# A nanobody against plasmid maintenance system killer

The surface this nanobody covers on the plasmid maintenance system killer protein runs along one face of a helix, across a second short helical stretch and into the loop beyond. It has a hydrophobic middle bordered by polar and mostly basic side chains.

Target sequence: MTVRFASRTLERCYVSSALALRRYGQVVGRRYIQRINIIKHVKSPAELIALPGLHCHALKGNLSGRHTILLTGQVRLIVSIRDDFATIEEVSKHYD

Starting nanobody: EVQLVESGGGLVQAGGSLRLSCVASGIAVEDHMIAWYRQPPGNERDWVATIYEDETGYADSVKGRFTVSRDNAKNTLYLQMNSLEPEDTATYYCWDYNTLIWGQGTLVTVSS

Computed backbone of the complex, before any changes:
Amino acid sequence: MTVRFASRTLERCYVSSALALRRYGQVVGRRYIQRINIIKHVKSPAELIALPGLHCHALKGNLSGRHTILLTGQVRLIVSIRDDFATIEEVSKHYD
Amino acid sequence: EVQLVESGGGLVQAGGSLRLSCVASGIAVEDHMIAWYRQPPGNERDWVATIYEDETGYADSVKGRFTVSRDNAKNTLYLQMNSLEPEDTATYYCWDYNTLIWGQGTLVTVSS
């Protein structure tokens, strides 16, 4: 799929592993880059949702194209998916 | 150097079984997200199955017939293919999502 970024910081963290590791830590930083590479590789949102370990699912809403992808038990990647475009929206912490 | 080498392909009758192997070097397979893909003649590569952190996922067309597994001591992925159909005829590849490396592929031909 074609990937876009909601901010320059999100894009810089994808293109620079050193920046991703500094901003997000080792585990989240490496998985951030890996998940974006996976999104670029898959042919469709259905394929992405079917992949194991990502726990990718759509968020509820009337205009929802947003999906969550697991980075760690406490951290999620938020992605908006529309047609063949995926926009990296944020790295979001969960308190659960 | 990261390398994925597939083997175990061949000619099999419909309803038969095969087990494919994907031997990795330069990585530890238990640390990577690794998939099986297949390319039918004249078509694109299609996703088949993925294993990651002991979880597995399958394309609808192979669910219940194919099983992906991993042997960490041998640094190898397996694809057990049962109840094979002529539509399963393809070259089967390993793909590592972490290193973005393809294997060379192994041909599976399922005859009527």

Residues are numbered sequentially along each chain, without an antibody numbering scheme. All structures and binding outcomes here are computed, and none has been checked by experiment.

The binder's CDR3 lies against target Gln34, Asn37, Ile38, His41 and Leu51. CDR2 meets target Arg31, Arg35 and the loop from Pro52 to His55, while the framework reaches His41, Lys43, Glu47, Ala50 and Leu51. Each mutant carries one substitution and is compared with the template, meaning the best design up to that point.

## Tyr97Thr

With Tyr97Thr engineered into CDR3, the target is predicted to find the binder a far looser partner. The tyrosine rests against target Ile38, His41 and Leu51, whereas the mutant cannot be placed reliably on the target. Threonine is probably too short to span these residues as the ring does.

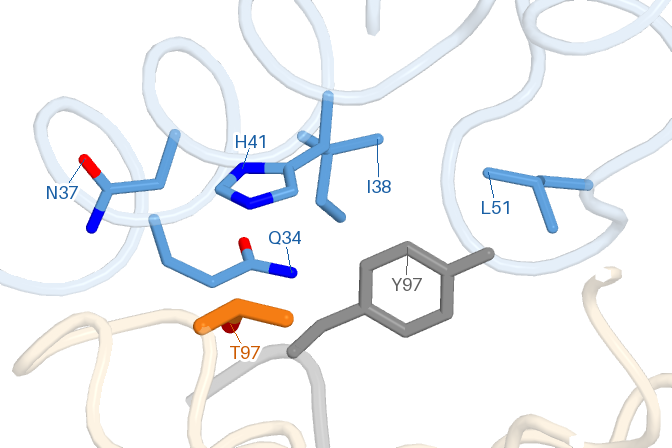
Tyr97Thr near target Ile38, His41 and Leu51, with the old side chain gray, the new one orange and target residues blue. The close-ups each come from a single predicted structure, whose polar contacts are dashed; a bond that most other predictions lack is treated as absent in the text.

## Gly57Leu

If Gly57Leu is introduced in CDR2, the computed verdict for binding is severe impairment. The glycine only grazes target Ala50 and Pro52, and leucine yields no dependable binding arrangement. The chains may pass too close here to admit a bulky side chain.

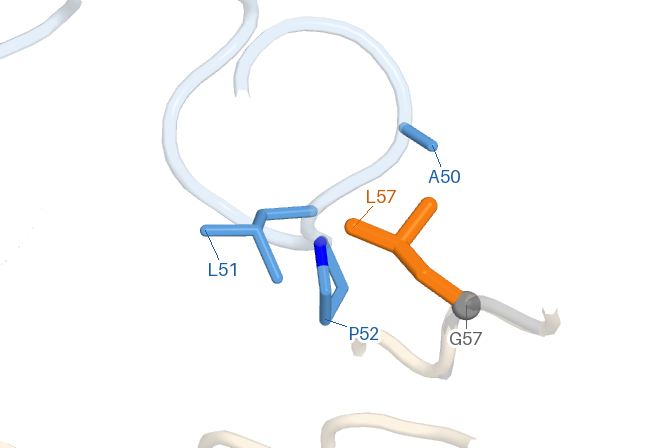
Gly57Leu laid onto the earlier design's pose, beside target Ala50, Leu51 and Pro52.

## Asn98Asp

For predicted binding, Asn98Asp in CDR3 is beneficial, and this mutant becomes the template. Both asparagine and aspartate lie against target Gln34 and hydrogen-bond to it, so the contacts do not explain the gain. A negative charge may suit the neighborhood of target Arg30, although no salt bridge appears in this model.

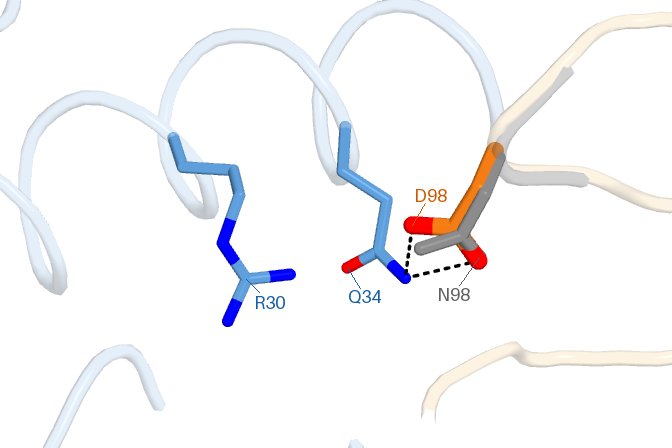
Asn98Asp with target Arg30 and Gln34.

## Ala28Thr

Against the template, Ala28Thr is predicted to leave binding about the same, and it is not kept. Neither side chain at this CDR1 position makes lasting contact with the target, so the added hydroxyl has no evident partner there.

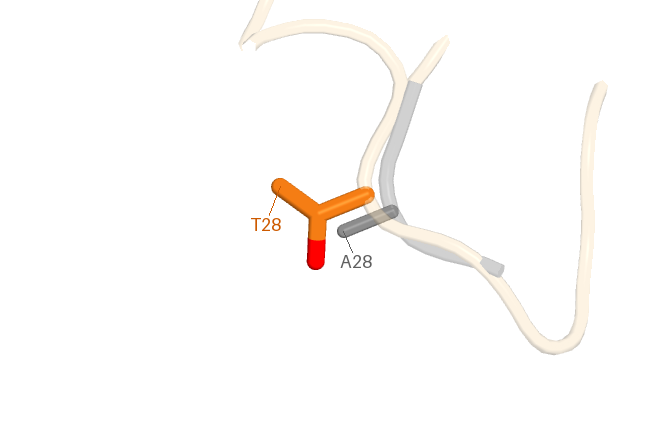
Ala28Thr, with no target residue close enough to be drawn.

## Leu100Gln

Grafting Leu100Gln onto the template improves its modelled grip, and the new template carries both Asp98 and Gln100. The CDR3 leucine leans on target Asn37, which glutamine merely brushes. Less contact does not itself explain the gain, but an amide may be better suited than a hydrocarbon to this polar edge.

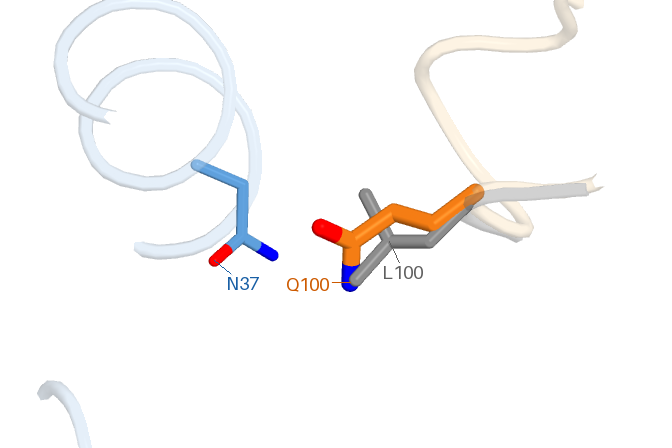
Leu100Gln beside target Asn37.

## Ile51Asn

With Ile51Asn in CDR2, the binder is expected to bind about as well as before, so the template stands. Old and new side chains alike only skim target Pro52. The salt bridge from binder Glu53 to target Arg31 also disappears, which suggests that it contributes little.

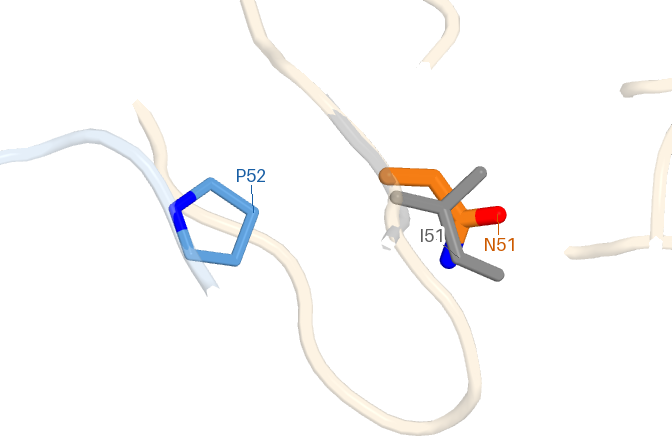
Ile51Asn near target Pro52.

## Tyr97Leu

Engineering in Tyr97Leu makes the binder a much looser partner in the prediction. The tyrosine's contacts with target Ile38, His41 and Leu51 give way to a complex too uncertain to interpret. Hydrophobicity alone seems insufficient, since leucine offers it without the ring's reach or flat face.

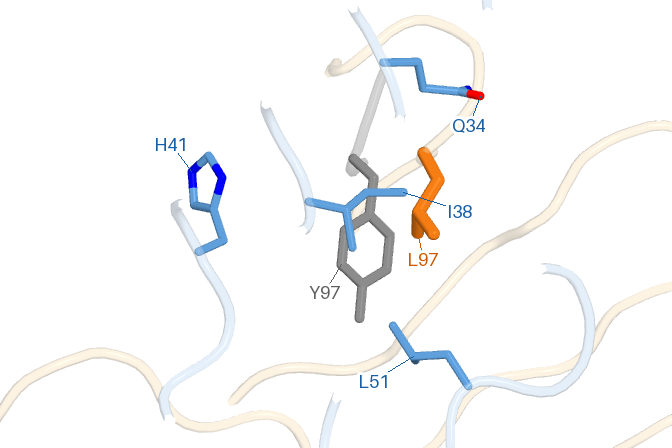
Tyr97Leu among target Gln34, Ile38, His41 and Leu51.

## Glu53Tyr

For Glu53Tyr, the predicted verdict is essentially no change, and glutamate stays. The salt bridge to target Arg31 is lost and the tyrosine finds no stable contact, while binder Glu55 settles against target Pro52. A charge pair at the rim may be worth little because water competes for both partners.

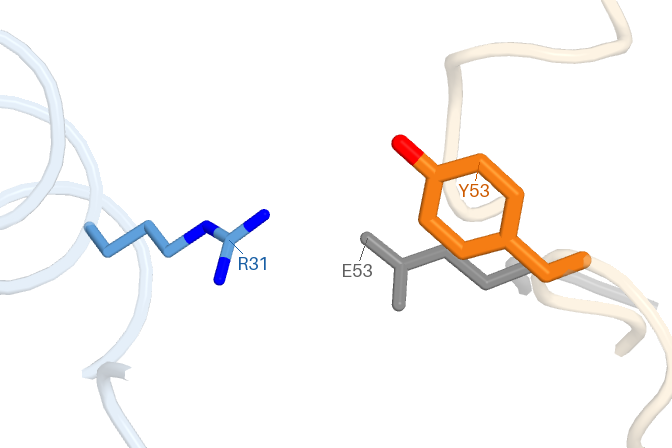
Glu53Tyr near target Arg31.

## Thr50Leu

Thr50Leu in CDR2 is very harmful to computed binding. Threonine sits against target Leu51 and Pro52 in the template, leucine does the same, and binder Met33 additionally reaches target Leu54. These contacts do not account for the loss. The larger side chain may crowd a snug spot, or the threonine hydroxyl may help shape the binder.

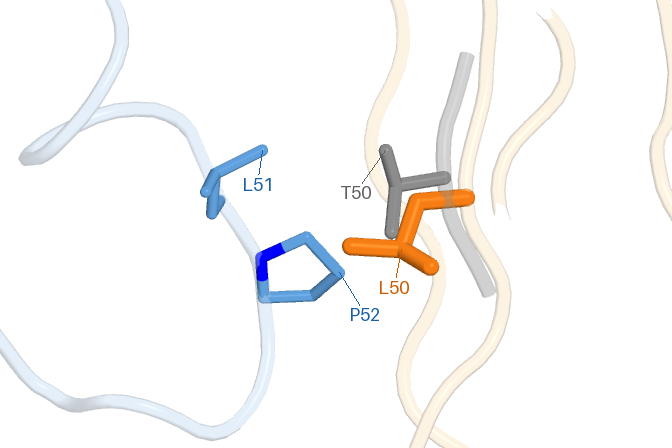
Thr50Leu against target Leu51 and Pro52.

## Gly57Tyr

Compared with the template, Gly57Tyr is predicted to give a far poorer binder. Where glycine lightly meets target Ala50 and Pro52, tyrosine leaves the model without a trustworthy placement. As with leucine, lack of room is a likely cause.

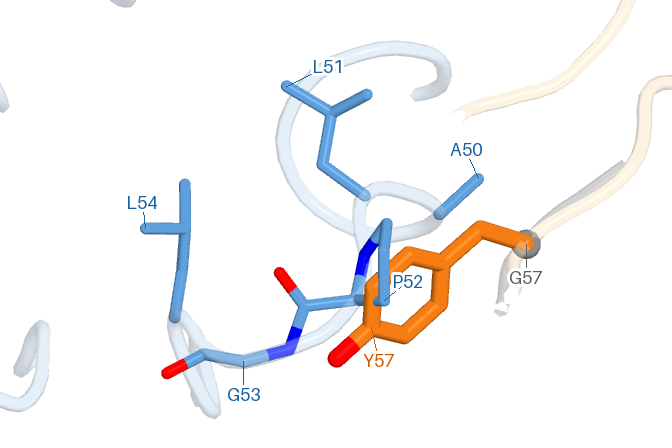
Gly57Tyr laid onto the earlier design's pose, beside the target stretch from Ala50 to Leu54.

## Gly57Arg

Grafting on Gly57Arg greatly loosens the predicted grip. Arginine goes beyond glycine's faint contacts, hydrogen-bonding to the backbone of target Ala50 and lying against Pro52. Binder Met33 gains contact with target Leu54, binder Glu55 with Pro52, and binder Asp98 forms a salt bridge to Arg30.

However, binder Tyr37 loses its hydrogen bond to target Glu47, and binder Trp47 comes away from Ala50. Making room for arginine appears to shift the framework, at a cost the new contacts do not repay.

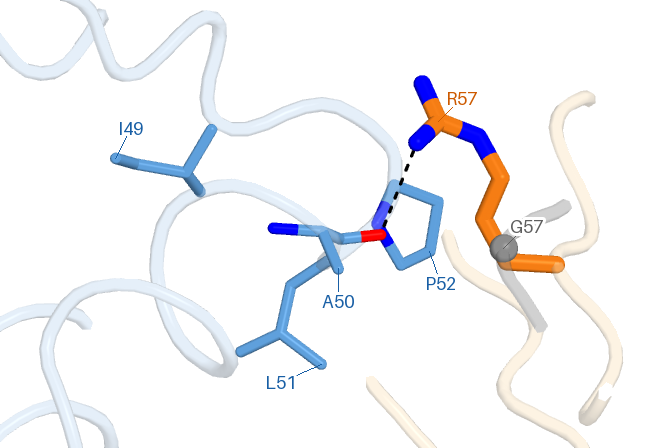
Gly57Arg with target Ile49, Ala50, Leu51 and Pro52.

## Glu53Phe

With Glu53Phe in place, modelled binding is roughly the same, and the substitution is not adopted. The salt bridge to target Arg31 is replaced by a glancing contact from the ring. Together with the tyrosine mutant, this suggests that the position does not need its charge.

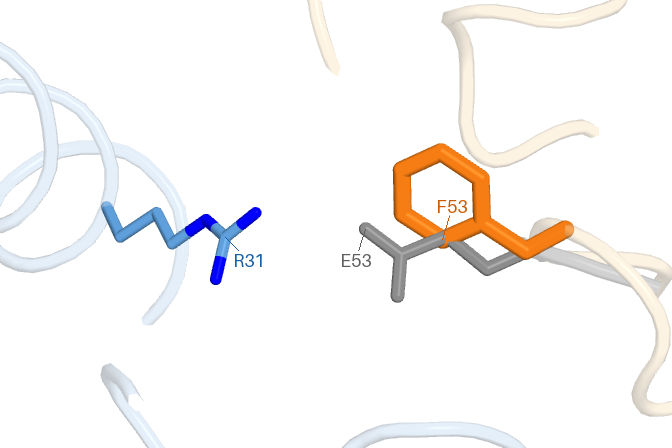
Glu53Phe beside target Arg31.

## Glu55Val

If Glu55Val is built into CDR2, the target is expected to find a looser partner. Glutamate hydrogen-bonds to target His55 and the backbone of Gly53. Valine can make neither bond, and its nonpolar contact with Pro52 apparently does not compensate.

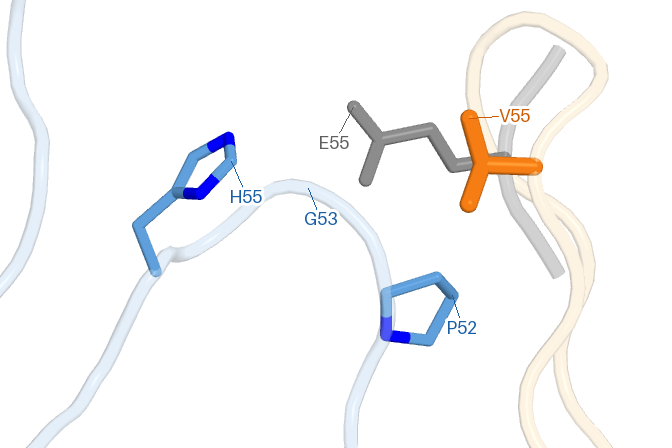
Glu55Val with target Pro52, Gly53 and His55.

## Tyr52Gly

Introducing Tyr52Gly in CDR2 brings a computed verdict of impairment. Tyrosine hydrogen-bonds to target Arg35 and covers Gly53, while glycine hardly reaches Pro52. Binder Met33 picks up target Leu54, but removing the side chain probably leaves a gap and a more flexible loop.

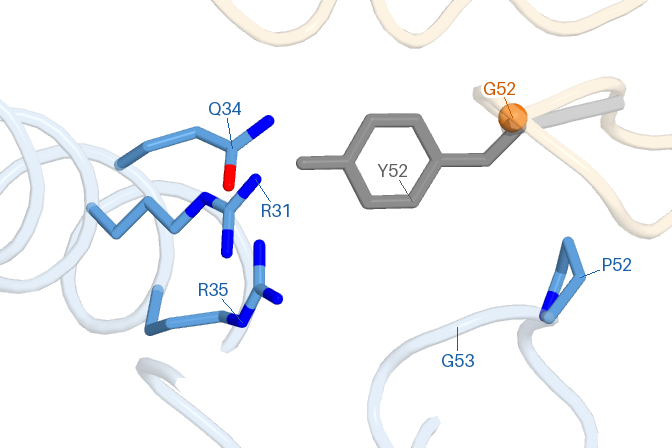
Tyr52Gly with target Arg35, Pro52 and Gly53.

## Tyr97Arg

Tyr97Arg is predicted to be highly damaging to binding. The ring's contacts with target Ile38, His41 and Leu51 are replaced by no credible docking arrangement. Arginine has length, but would put a charge in a largely nonpolar site. With threonine and leucine also faring badly, the aromatic ring is the likely requirement.

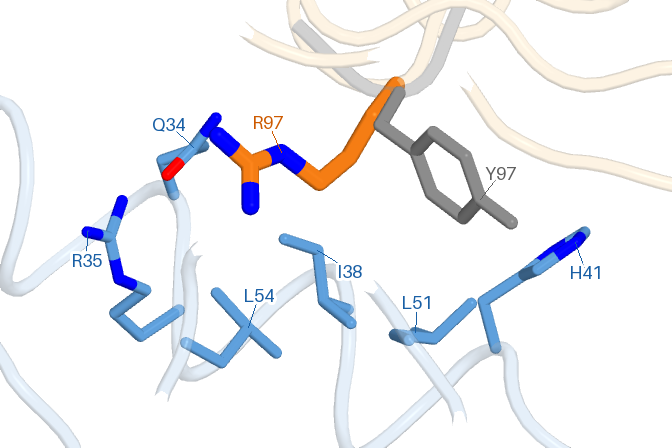
Tyr97Arg laid onto the earlier design's pose, among target Ile38, His41, Leu51 and their neighbors.

## Tyr52Asn

Relative to the template, Tyr52Asn leaves predicted binding about level, and tyrosine is retained. Asparagine gives up target Arg35 and Gly53 but nestles against Pro52 and hydrogen-bonds to its backbone. Binder Met33 again reaches target Leu54, as it does in the weaker glycine mutant, so asparagine's own contacts more plausibly make up the difference.

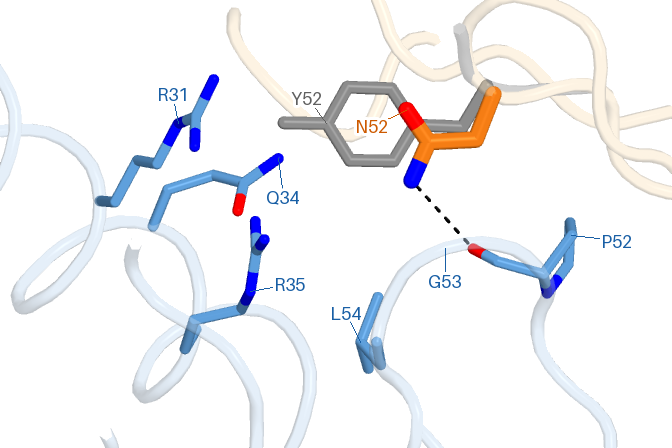
Tyr52Asn with target Arg35, Pro52, Gly53 and Leu54.

## Glu55Asp

Placing Glu55Asp on the template loosens its computed hold. Aspartate keeps the charge but loses the hydrogen bonds to target Gly53 and His55, remaining only in marginal contact with Pro52 and Gly53. Taken with valine, this suggests that the site needs a hydrogen-bonding group at glutamate's full reach.

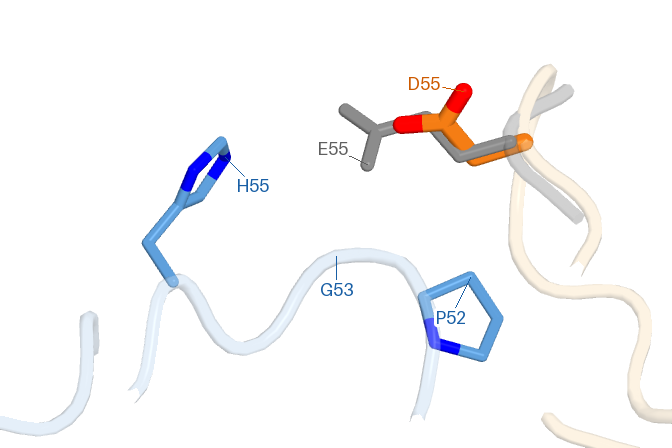
Glu55Asp with target Pro52, Gly53 and His55.

## The resulting design

The best design combines Asn98Asp and Leu100Gln. It is predicted to bind far better than the starting nanobody, though its modelled interface is only moderately certain.

Final sequence: EVQLVESGGGLVQAGGSLRLSCVASGIAVEDHMIAWYRQPPGNERDWVATIYEDETGYADSVKGRFTVSRDNAKNTLYLQMNSLEPEDTATYYCWDYDTQIWGQGTLVTVSS

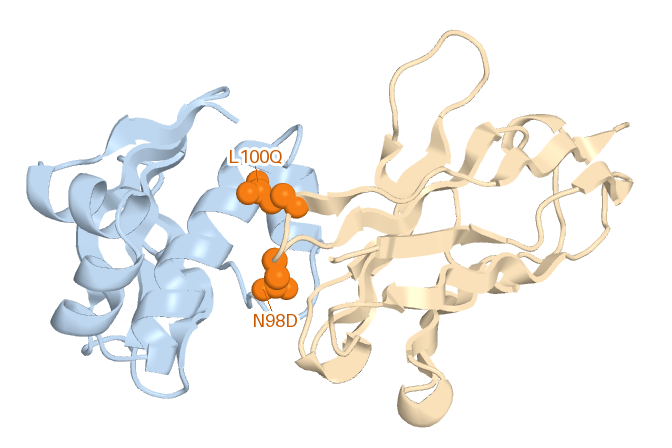
The final complex, with the target pale blue, the binder pale orange and the side chains that differ from the start as orange spheres.

## What this target wants from a binder

The predictions favor keeping Tyr97 over the target patch of Ile38, His41 and Leu51, where smaller or charged replacements fare very poorly. Around it, binder Met33, Tyr37, Trp47, Trp95 and Trp102 supply nonpolar and aromatic contacts, and Glu44 and Asp46 pair with target Lys43. These supporting positions are untested, so their importance is inferred from the models alone.

Along the target's Ala50 to His55 stretch, the predictions favor a close fit. That means glycine at binder position 57, threonine over leucine at 50, and glutamate at 55, long enough to reach target Gly53 and His55. Binder position 52 does best with a side chain that both touches and hydrogen-bonds to the target, as tyrosine and asparagine do.

The predicted gains come from the polar edge of CDR3, with aspartate at 98 facing target Gln34 and glutamine at 100 near Asn37. Binder positions 28, 51 and 53 tolerate the substitutions tried without benefiting. The changes to avoid are removing the ring at 97, shortening 55, stripping 52 of its side chain, and adding bulk at 50 or 57, even when that bulk creates new contacts.